Q: This site pairs a greasy helical surface with a rim of arginines. A binder must bury one without stranding the other's charge. The target is a putative TetR family transcriptional regulator from Salinibacter, and the binder is a minibinder of 78 residues.
Target sequence: MASSPDPSLSRRERERKRRRQAMLDAARAVFAEEGYADATLDEIAERAEFGKGTLYNYFEGGKEELFLAVFDEASQELEGLIRTVFHASPGGRPLRDTVHEFVVRYFEMVRDQQDLFLVLVKEVHTIAFSDETERVEFFEKQQERVLGTLVPVLREAMDQAEIRRLSPTLVANVLFTSLRSMGTHHILEGDHAPTDGPAGAVRPLNNPDRAADALTTILFDGLAVGDASSASA
Starting binder sequence: SDDDDDEIEERFRELLELLVEVLEAMEDGDRKRARELLEEMIDERFDLPDDIDDDDEEAMEAMAVIPIIIRTLLDMLA

This is the structural model for those sequences.
């Protein structure tokens, strides 16, 4: 009889995963504090309390590989939020209320990570225009994963005539791109930008409920199934 | 005043109808029509009165988001 599998191999894999995570956590902090361009592997290694050589053993592609791994982590966090909000109670709430909760929690998540969020948004655009096909495919794959968790929810709502039938992928893409733009717009204008008018919805990090009200009004009143005329006064 | 409130809600509803038409044109693959409708949406959004005394915060806040939606659609049609 072959001896049982060596538990130290699984233990070694868990230990390697924990070390990798510590390096990612350090990279997130350094990127958020200094931006992508000024961040260095020396600073990341020092923050993670590892030697630079150890960092290279985990991330042979250097700073760019670390950035892509941080981006992948952020995409998983967003996917997890979508699953928590939309998939926890199927059929239990109107889609409008679920989308409203998602938007609120999305902007709360962005608010908690503003510097990192801006770095991720900025550098995706920089890398996407770099003519590297593998980079474009990486970001497209991440977006497909995130959209794929929402598309079935939208398709079901369309099948039940809760909203107008359109491409669920198109609707999801417009929603997520708009959310990203609203967050970016707020961060770049800062809390120091004076806004005296009723523009709370375009300051979503301070007013996530108002931003969610605005977006759900546009989405659900704009995509309402056509015959509300007899019900409206 | 009541006339101003009615006008803003009417303009907002017109923008939402244009939005749907843009999305339908995009779904049909008619990018030329989608761009033409989006240009109309831009014109309608930026032809709003400058000085509106309006208590309808929901419509005004949604109107403030519309330029971001327009930018999103422009980028997707590029």
């Amino acid at each position: 009889m072959a001896s049982s599998p060596d538990p130290s191999l699984s233990r070694r894999e868990r230990e390697r995963k924990r070390r990798r995570q510590a390096m990612l956590d350090a990279a997130r902090a350094v990127f958020a504090e200094e931006g992508y361009a000024d961040a260095t592997l020396d600073e990341i290694a020092e923050r993670a309390e590892f030697g630079k050589g150890t960092l290279y053993n985990y991330f042979e592609g250097g700073k760019e590989e670390l950035f892509l791994a941080v981006f992948d982590e952020a995409s998983q966090e967003l996917e997890g939020l979508i699953r928590t909000v939309f998939h926890a109670s199927p059929g239990g709430r109107p889609l409008r209320d679920t989308v409203h909760e998602f938007v609120v929690r999305y902007f709360e998540m962005v608010r908690d990570q503003q510097d990192l969020f801006l770095v991720l948004v900025k550098e995706v655009h920089t890398i996407a225009f770099s003519d590297e096909t593998e980079r474009v495919e990486f970001f497209e794959k991440q977006q497909e994963r995130v959209l794929g968790t929402l598309v079935p929810v939208l398709r079901e709502a369309m099948d039940q005539a809760e909203i107008r039938r359109l491409s669920p992928t198109l609707v999801a893409n417009v929603l997520f791109t708009s959310l990203r733009s609203m967050g970016t717009h707020h961060i770049l204008e800062g809390d120091h930008a004076p806004t005296d008018g009723p523009a709370g919805a375009v300051r979503p990090l301070n007013n996530p409920d108002r931003a969610a009200d605005a977006l759900t009004t546009i989405l659900f009143d704009g995509l309402a199934v056509g015959d509300a005329s007899s019900a409206s006064a | 005043s009541d006339d101003d409130d009615d006008e803003i809600e009417e303009r907002f509803r017109e923008l939402l109808e244009l939005l749907v038409e843009v999305l339908e044109a995009m779904e049909d693959g008619d990018r030329k029509r989608a761009r033409e409708l989006l240009e109309e949406m831009i014109d309608e959004r930026f032809d709003l009165p400058d000085d509106i005394d309006d208590d309808d915060e929901e419509a005004m806040e949604a109107m403030a988001v519309i330029p971001i939606i327009i930018r999103t659609l422009l980028d997707m049609l590029a």
What holds the two together at the outset?

A: Two binder helices do most of the work. On helix 1, Phe12, Leu16, Val20, Leu23 and Met26 lie against target residues such as Thr217, Ile218, Gly222 and Leu170, while Glu24 pairs with the target's Arg164. On helix 3, Ala62, Val65, Ile66, Ile68 and Met76 cover more of the greasy surface, and Glu61 forms a salt bridge with the target's Arg210. Every pose and every verdict here comes from computation; nobody has measured binding. This starting design is the first baseline.

Q: Take p.Glu61Asp, p.Ala62Ile and p.Ile66Leu together, all on helix 3. Do they reduce the binder's predicted affinity for the target?

A: Yes, predicted affinity seems to decrease, so the baseline stays. Asp61 keeps the salt bridge with Arg210 but trades Ala201 for Val202. Ile62 keeps Ile218 and loses Ala214, while Leu66 still covers Ile218. Elsewhere, Phe12 and Glu58 both let go of Thr217. Perhaps the shorter acid and bulkier Ile62 fit less well, but the mutations came together and none can be singled out.

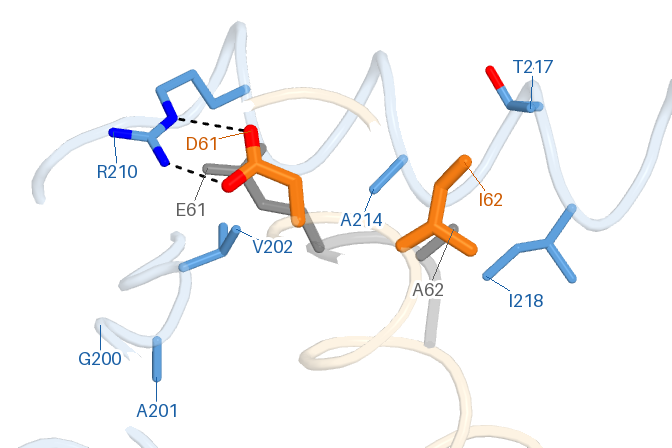
Close-up of p.Glu61Asp and p.Ala62Ile near target residues Ala201, Val202, Arg210 and Ile218, with old side chains gray, new ones orange and the target blue. Here and below, any dashes link polar atoms that lie close in one sampled model; the text counts only contacts that most of the models share.

Q: I only have budget for variants predicted to improve binding. Does p.Pro67Tyr, on helix 3, qualify?

A: It doesn't; predicted binding goes down, and the baseline is unchanged. Pro67 has no steady target contact to lose. With Tyr67 the model doesn't settle on a reliable placement, so the contacts can't say why.

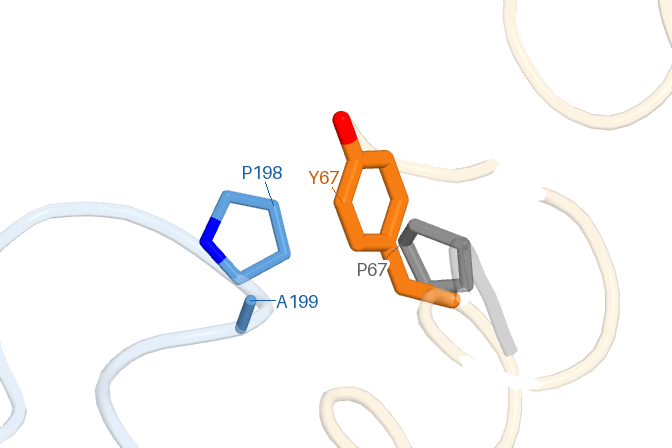
Close-up of p.Pro67Tyr beside target residues Pro198 and Ala199.

Q: Now p.Glu24Arg, on helix 1, where the glutamate pairs with the target's Arg164. Would you expect it to loosen this binder's hold on the target?

A: No, it is predicted to tighten it, and Arg24 joins the baseline. The salt bridge goes and two like charges now sit close together. In return, Arg24's side chain hydrogen-bonds to the backbone of the target's Arg165 and lies against Leu166. The binder's Glu17 also picks up a salt bridge with Arg164, which probably offsets the repulsion.

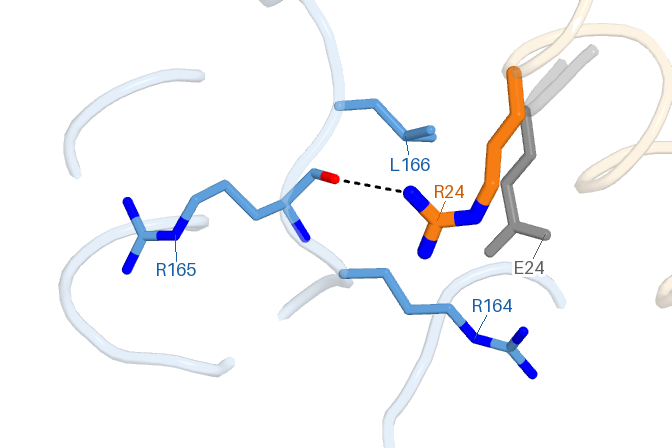
Close-up of p.Glu24Arg near target residues Arg164, Arg165 and Leu166.

Q: Were the binder to carry p.Pro67Tyr on this new baseline, how would it be predicted to fare?

A: Likely worse than the baseline, which stays put. This time Tyr67 has a clear position, against the target's Pro198 and Ala199. But Glu61 loses its contact with Ala201, and Ala62 loses Ala214 and Thr217. The bulky ring's new contacts may come at the expense of older ones nearby.

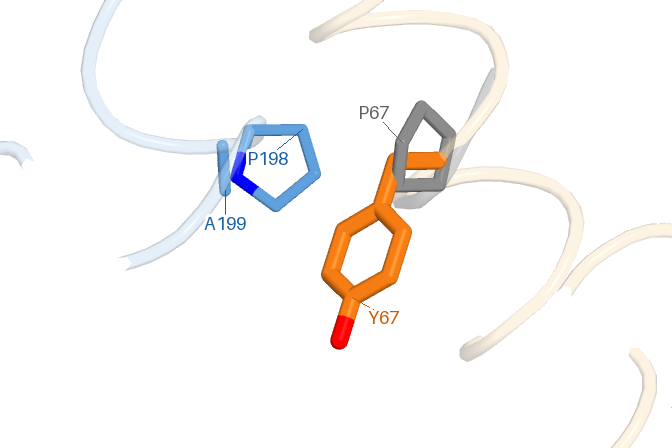
Close-up of p.Pro67Tyr on the newer baseline, with target residues Pro198 and Ala199.

Q: Next come p.Glu27Asp on helix 1 with p.Ala62Asp and p.Thr72Asn on helix 3. Do they reduce predicted affinity?

A: Yes, predicted affinity seems to fall sharply, and the baseline holds. In it, Glu27 lies on Leu166 and Ser167, Ala62 on Ala214, Thr217 and Ile218, and Thr72 on Thr177. None of the replacements has a dependable modelled position. A charged Asp62 facing Ile218 is a plausible culprit, since charge is costly to bury against greasy side chains, but the three were never separated.

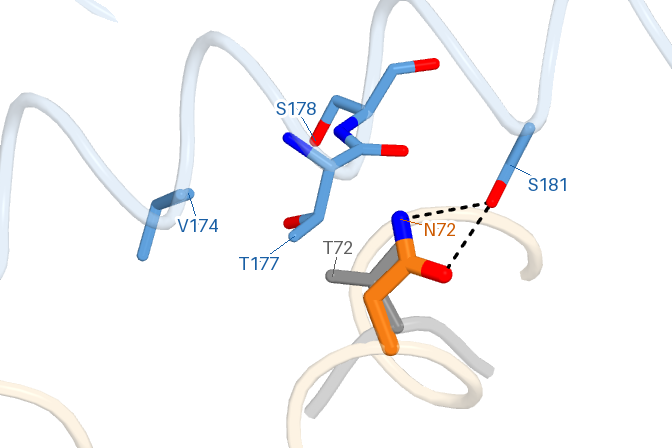
Close-up of p.Thr72Asn near target residues Val174, Thr177, Ser178 and Ser181.

Q: Position 72 again, this time p.Thr72Val alone. Does it qualify for a budget reserved for predicted improvements?

A: It doesn't; predicted binding drops a long way, and the baseline keeps Thr72. Threonine touches the target's Thr177, and valine is of similar size but lacks the hydroxyl. That seems a small change for so large a drop, and without a trustworthy pose the contacts leave it unexplained.

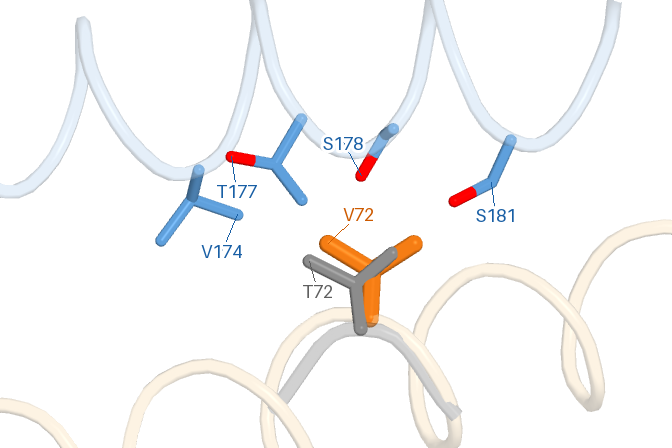
Close-up of p.Thr72Val, laid onto the earlier design's pose, near target residues Val174, Thr177, Ser178 and Ser181.

Q: Suppose p.Thr72Val comes with p.Phe46Lys on helix 2 and p.Leu74Ser on helix 3. Would you expect the trio to loosen the predicted hold?

A: No, the trio is predicted to tighten it, and all three mutations enter the baseline. Val72 rests on Thr177 just as threonine did. Positions 46 and 74 have no steady target contact before or after, and Ala62 loses Ala214. So the contacts don't account for the gain. Val72 alone fared badly on this same baseline, so it can't take the credit by itself; how the companions matter is unresolved.

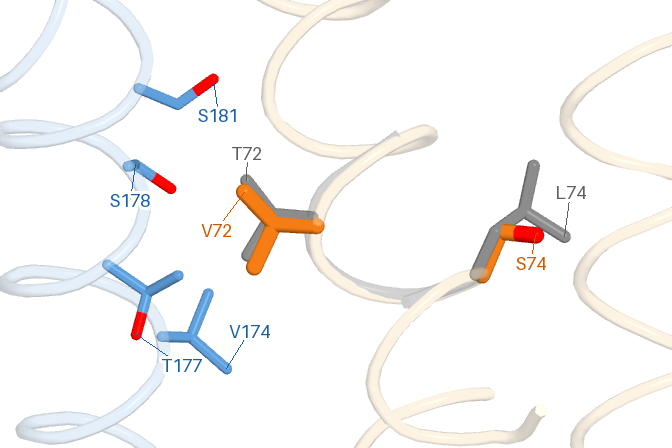
Close-up of p.Thr72Val and p.Leu74Ser near target residues Val174, Thr177, Ser178 and Ser181.

Q: How would a binder with p.Glu57Thr, on helix 3, be predicted to fare against the baseline?

A: Likely on par with it, so the baseline is left alone. Neither Glu57 nor Thr57 makes a steady target contact, so losing this charge probably matters little to the interface.

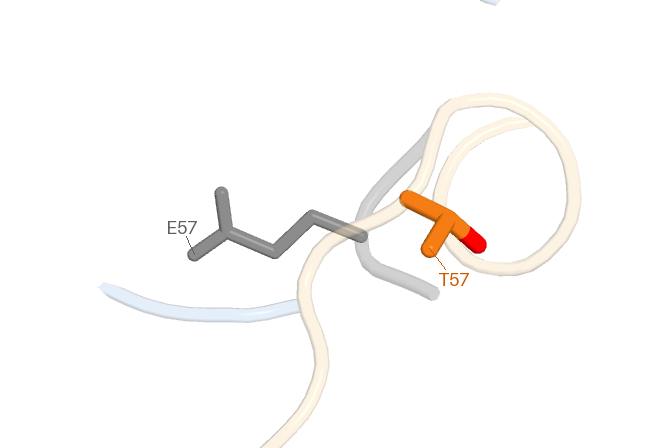
Close-up of p.Glu57Thr, with no target residue close enough to be drawn.

Q: Three more on helix 3: p.Met60Ile, p.Glu61Val and p.Ile69Thr. Do they reduce predicted affinity?

A: Yes, and the predicted decrease is large; the baseline stands. There, Met60 grazes the target's Pro198, Glu61 pairs with Arg210, and Ile69 covers Ile218. The new side chains have no reliable placement. Uncharged Val61 cannot form that salt bridge, which likely hurts, though the other two mutations may contribute.

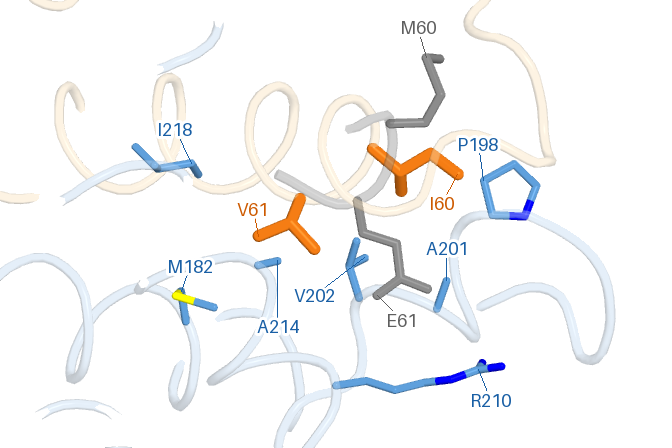
Close-up of p.Met60Ile and p.Glu61Val near target residues Pro198, Ala201, Arg210 and Ile218.

Q: Does p.Leu73His, further along helix 3, qualify as a predicted improvement?

A: It doesn't; predicted binding falls steeply, and Leu73 remains in the baseline. Leucine makes only a light contact with the target's Val174. Histidine is more polar and probably suits that greasy neighbour less, but so slight a contact doesn't fully explain so large a loss.

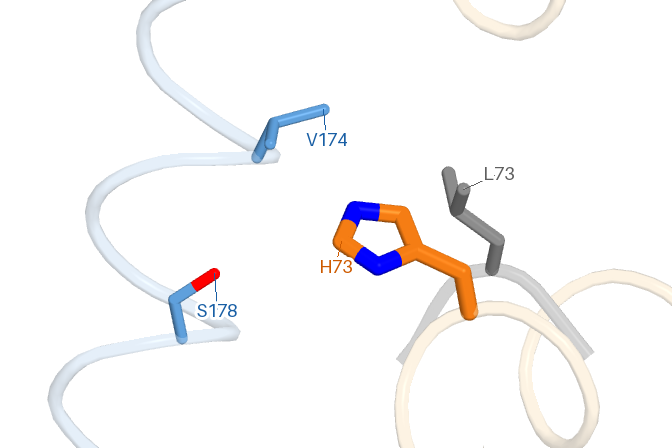
Close-up of p.Leu73His near target residues Val174 and Ser178.

Q: Would you expect p.Ile52Val, in a binder loop, to loosen the predicted hold?

A: No, the hold is predicted to be essentially unchanged, and the baseline keeps Ile52. Isoleucine only brushes the target's Pro198, and valine loses even that. Both are greasy and close in size, so little was probably at stake.

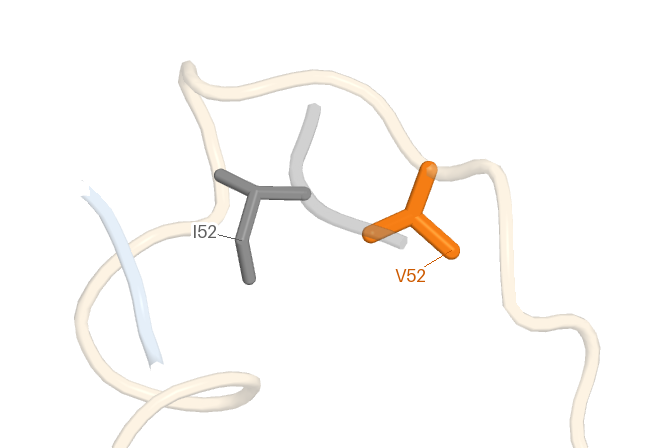
Close-up of p.Ile52Val, the old binder laid onto the new pose, with no target residue close enough to be drawn.

Q: Were the binder to carry p.Leu19Lys, on helix 1, how would it be predicted to compare with the baseline?

A: Likely far worse, so the baseline doesn't move. Leu19 has a marginal contact with the target's Ile218. Lysine puts a positive charge next to a greasy surface, which is probably unfavorable, though no dependable pose shows where it goes.

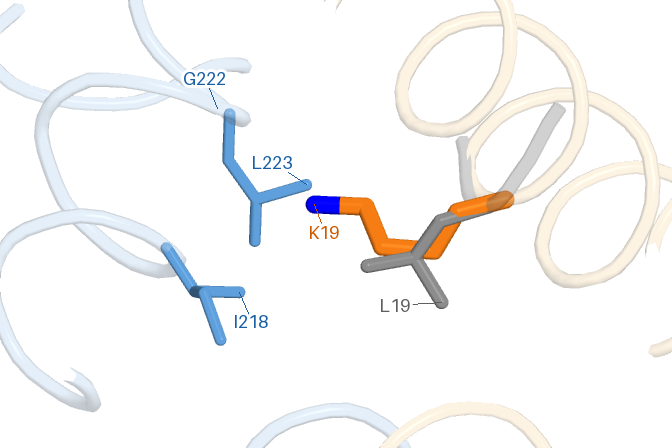
Close-up of p.Leu19Lys, laid onto the earlier design's pose, near target residues Ile218, Gly222 and Leu223.

Q: Does p.Pro49Arg, on helix 2, reduce predicted affinity?

A: No, predicted affinity seems to increase, and Arg49 joins the baseline. Neither proline nor arginine steadily touches the target. The modelled changes lie elsewhere: Val20 regains Gly222, while Glu61 reaches Gly200 and its side chain hydrogen-bonds to the backbone of Ala201. How position 49 would bring that about, the contacts don't show.

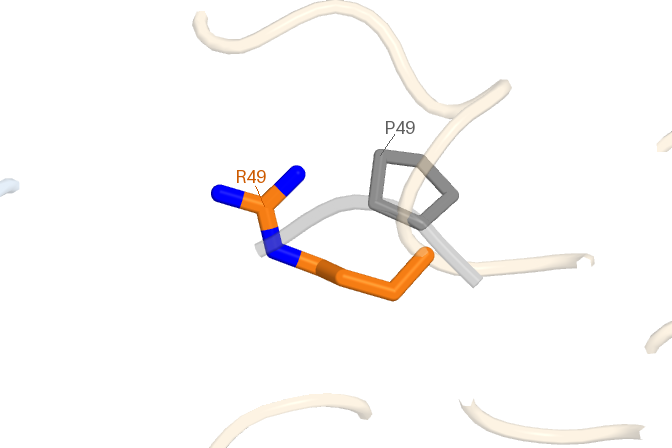
Close-up of p.Pro49Arg, with no target residue close enough to be drawn.

Q: Does p.Leu23Glu, on helix 1, qualify as a predicted improvement?

A: It doesn't; predicted binding falls heavily, and the baseline keeps Leu23. That leucine sits against the target's Leu166 and Leu170. Glutamate would bring a negative charge to two greasy side chains, a likely reason for the loss.

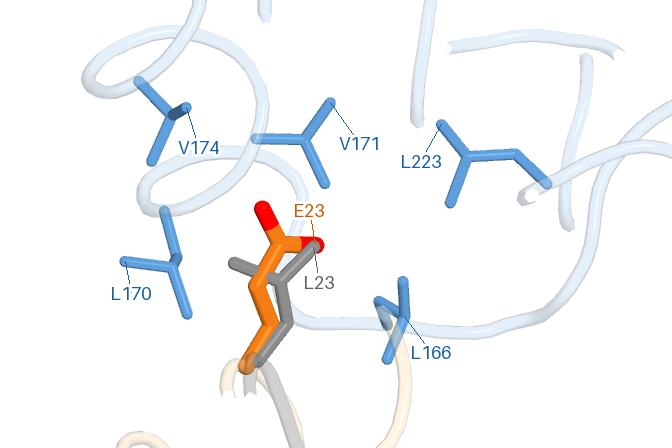
Close-up of p.Leu23Glu, laid onto the earlier design's pose, near target residues Leu166, Leu170 and Val174.

Q: Consider p.Phe12Met, p.Leu23Met and p.Glu27Ala, all on helix 1. Would you expect them to loosen the predicted hold?

A: Yes, it is predicted to loosen greatly, and the baseline stays. Phe12 covers the target's Thr217, Leu23 covers Leu166 and Leu170, and Glu27's side chain hydrogen-bonds to the backbone of Ser167. Ala27 cannot make that bond, and Met12 lacks the aromatic ring. Either could matter, but the mutations came as a set and their poses are unreliable.

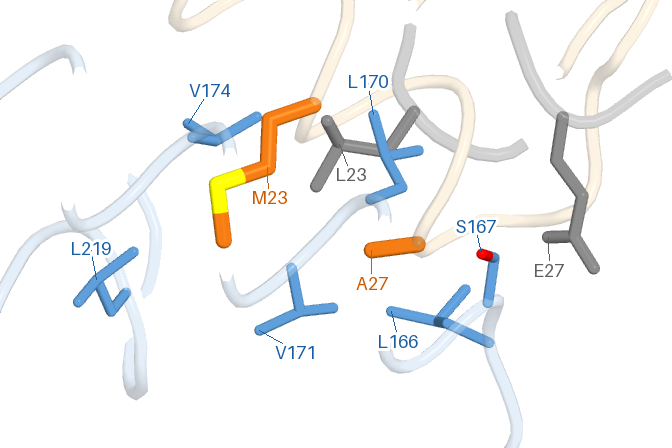
Close-up of p.Leu23Met and p.Glu27Ala near target residues Leu166, Ser167 and Leu170.

Q: And with p.Met60Phe, on helix 3, how would the binder be predicted to fare?

A: Likely worse than the baseline, which is kept. Phe60 gains Ala201, where methionine only skimmed Pro198. Meanwhile Glu61 swaps Gly200 for Val202 and loses its hydrogen bond to the backbone of Ala201, and Val65 loses Ala201 too. The larger aromatic side chain probably crowds its neighbours.

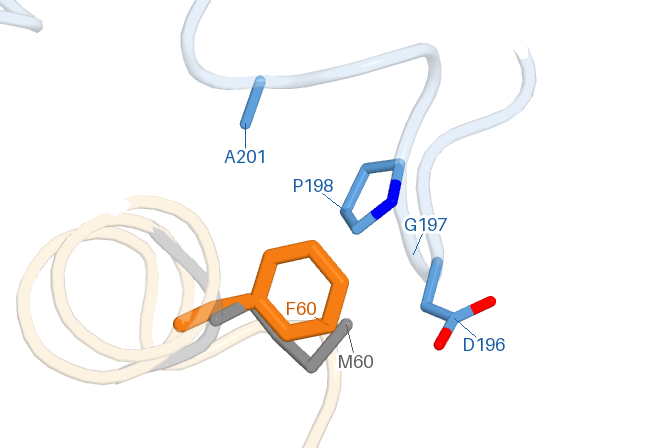
Close-up of p.Met60Phe near target residues Pro198 and Ala201.

Q: Which design comes out on top, then?

A: The baseline carrying p.Glu24Arg, p.Phe46Lys, p.Pro49Arg, p.Thr72Val and p.Leu74Ser. It is predicted to bind far better than the starting design.
Final binder sequence: SDDDDDEIEERFRELLELLVEVLRAMEDGDRKRARELLEEMIDERKDLRDDIDDDDEEAMEAMAVIPIIIRVLSDMLA

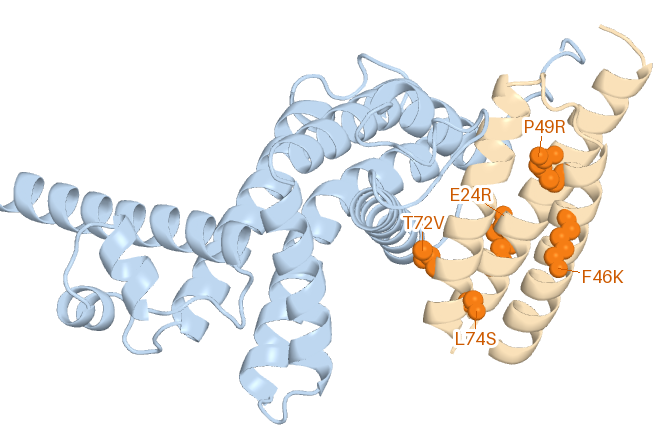
The whole final complex, target pale blue and binder pale orange, with side chains that differ from the start as orange spheres.

Q: What does this target want from a binder?

A: The predictions favor two helices with greasy faces and a few well-placed charges. On helix 1, keep positions 19 and 23 greasy: lysine at 19 and glutamate at 23 each cost heavily on their own. Contacts also point to greasy side chains at 12, 16 and 20, though 16 and 20 were never varied and 12 only in company. Near the arginines, Glu17 pairs with Arg164, while Arg24 does better than glutamate by reaching the backbone of Arg165. Glu27 looks worth keeping for Ser167, with less certainty, because it changed only alongside others.

On helix 3, the predictions favor glutamate at 61, facing Arg210 and the nearby loop; both replacements sat in losing sets, so this too is tentative. Keep leucine rather than histidine at 73, and greasy residues at 65, 66 and 69, as the contacts suggest. Avoid bulky aromatics at 60 and 67, where phenylalanine and tyrosine respectively did worse. Valine at 72 is favored only with Lys46 and Ser74. Away from the interface, position 57 tolerates change, yet Arg49 helps for reasons the contacts leave open.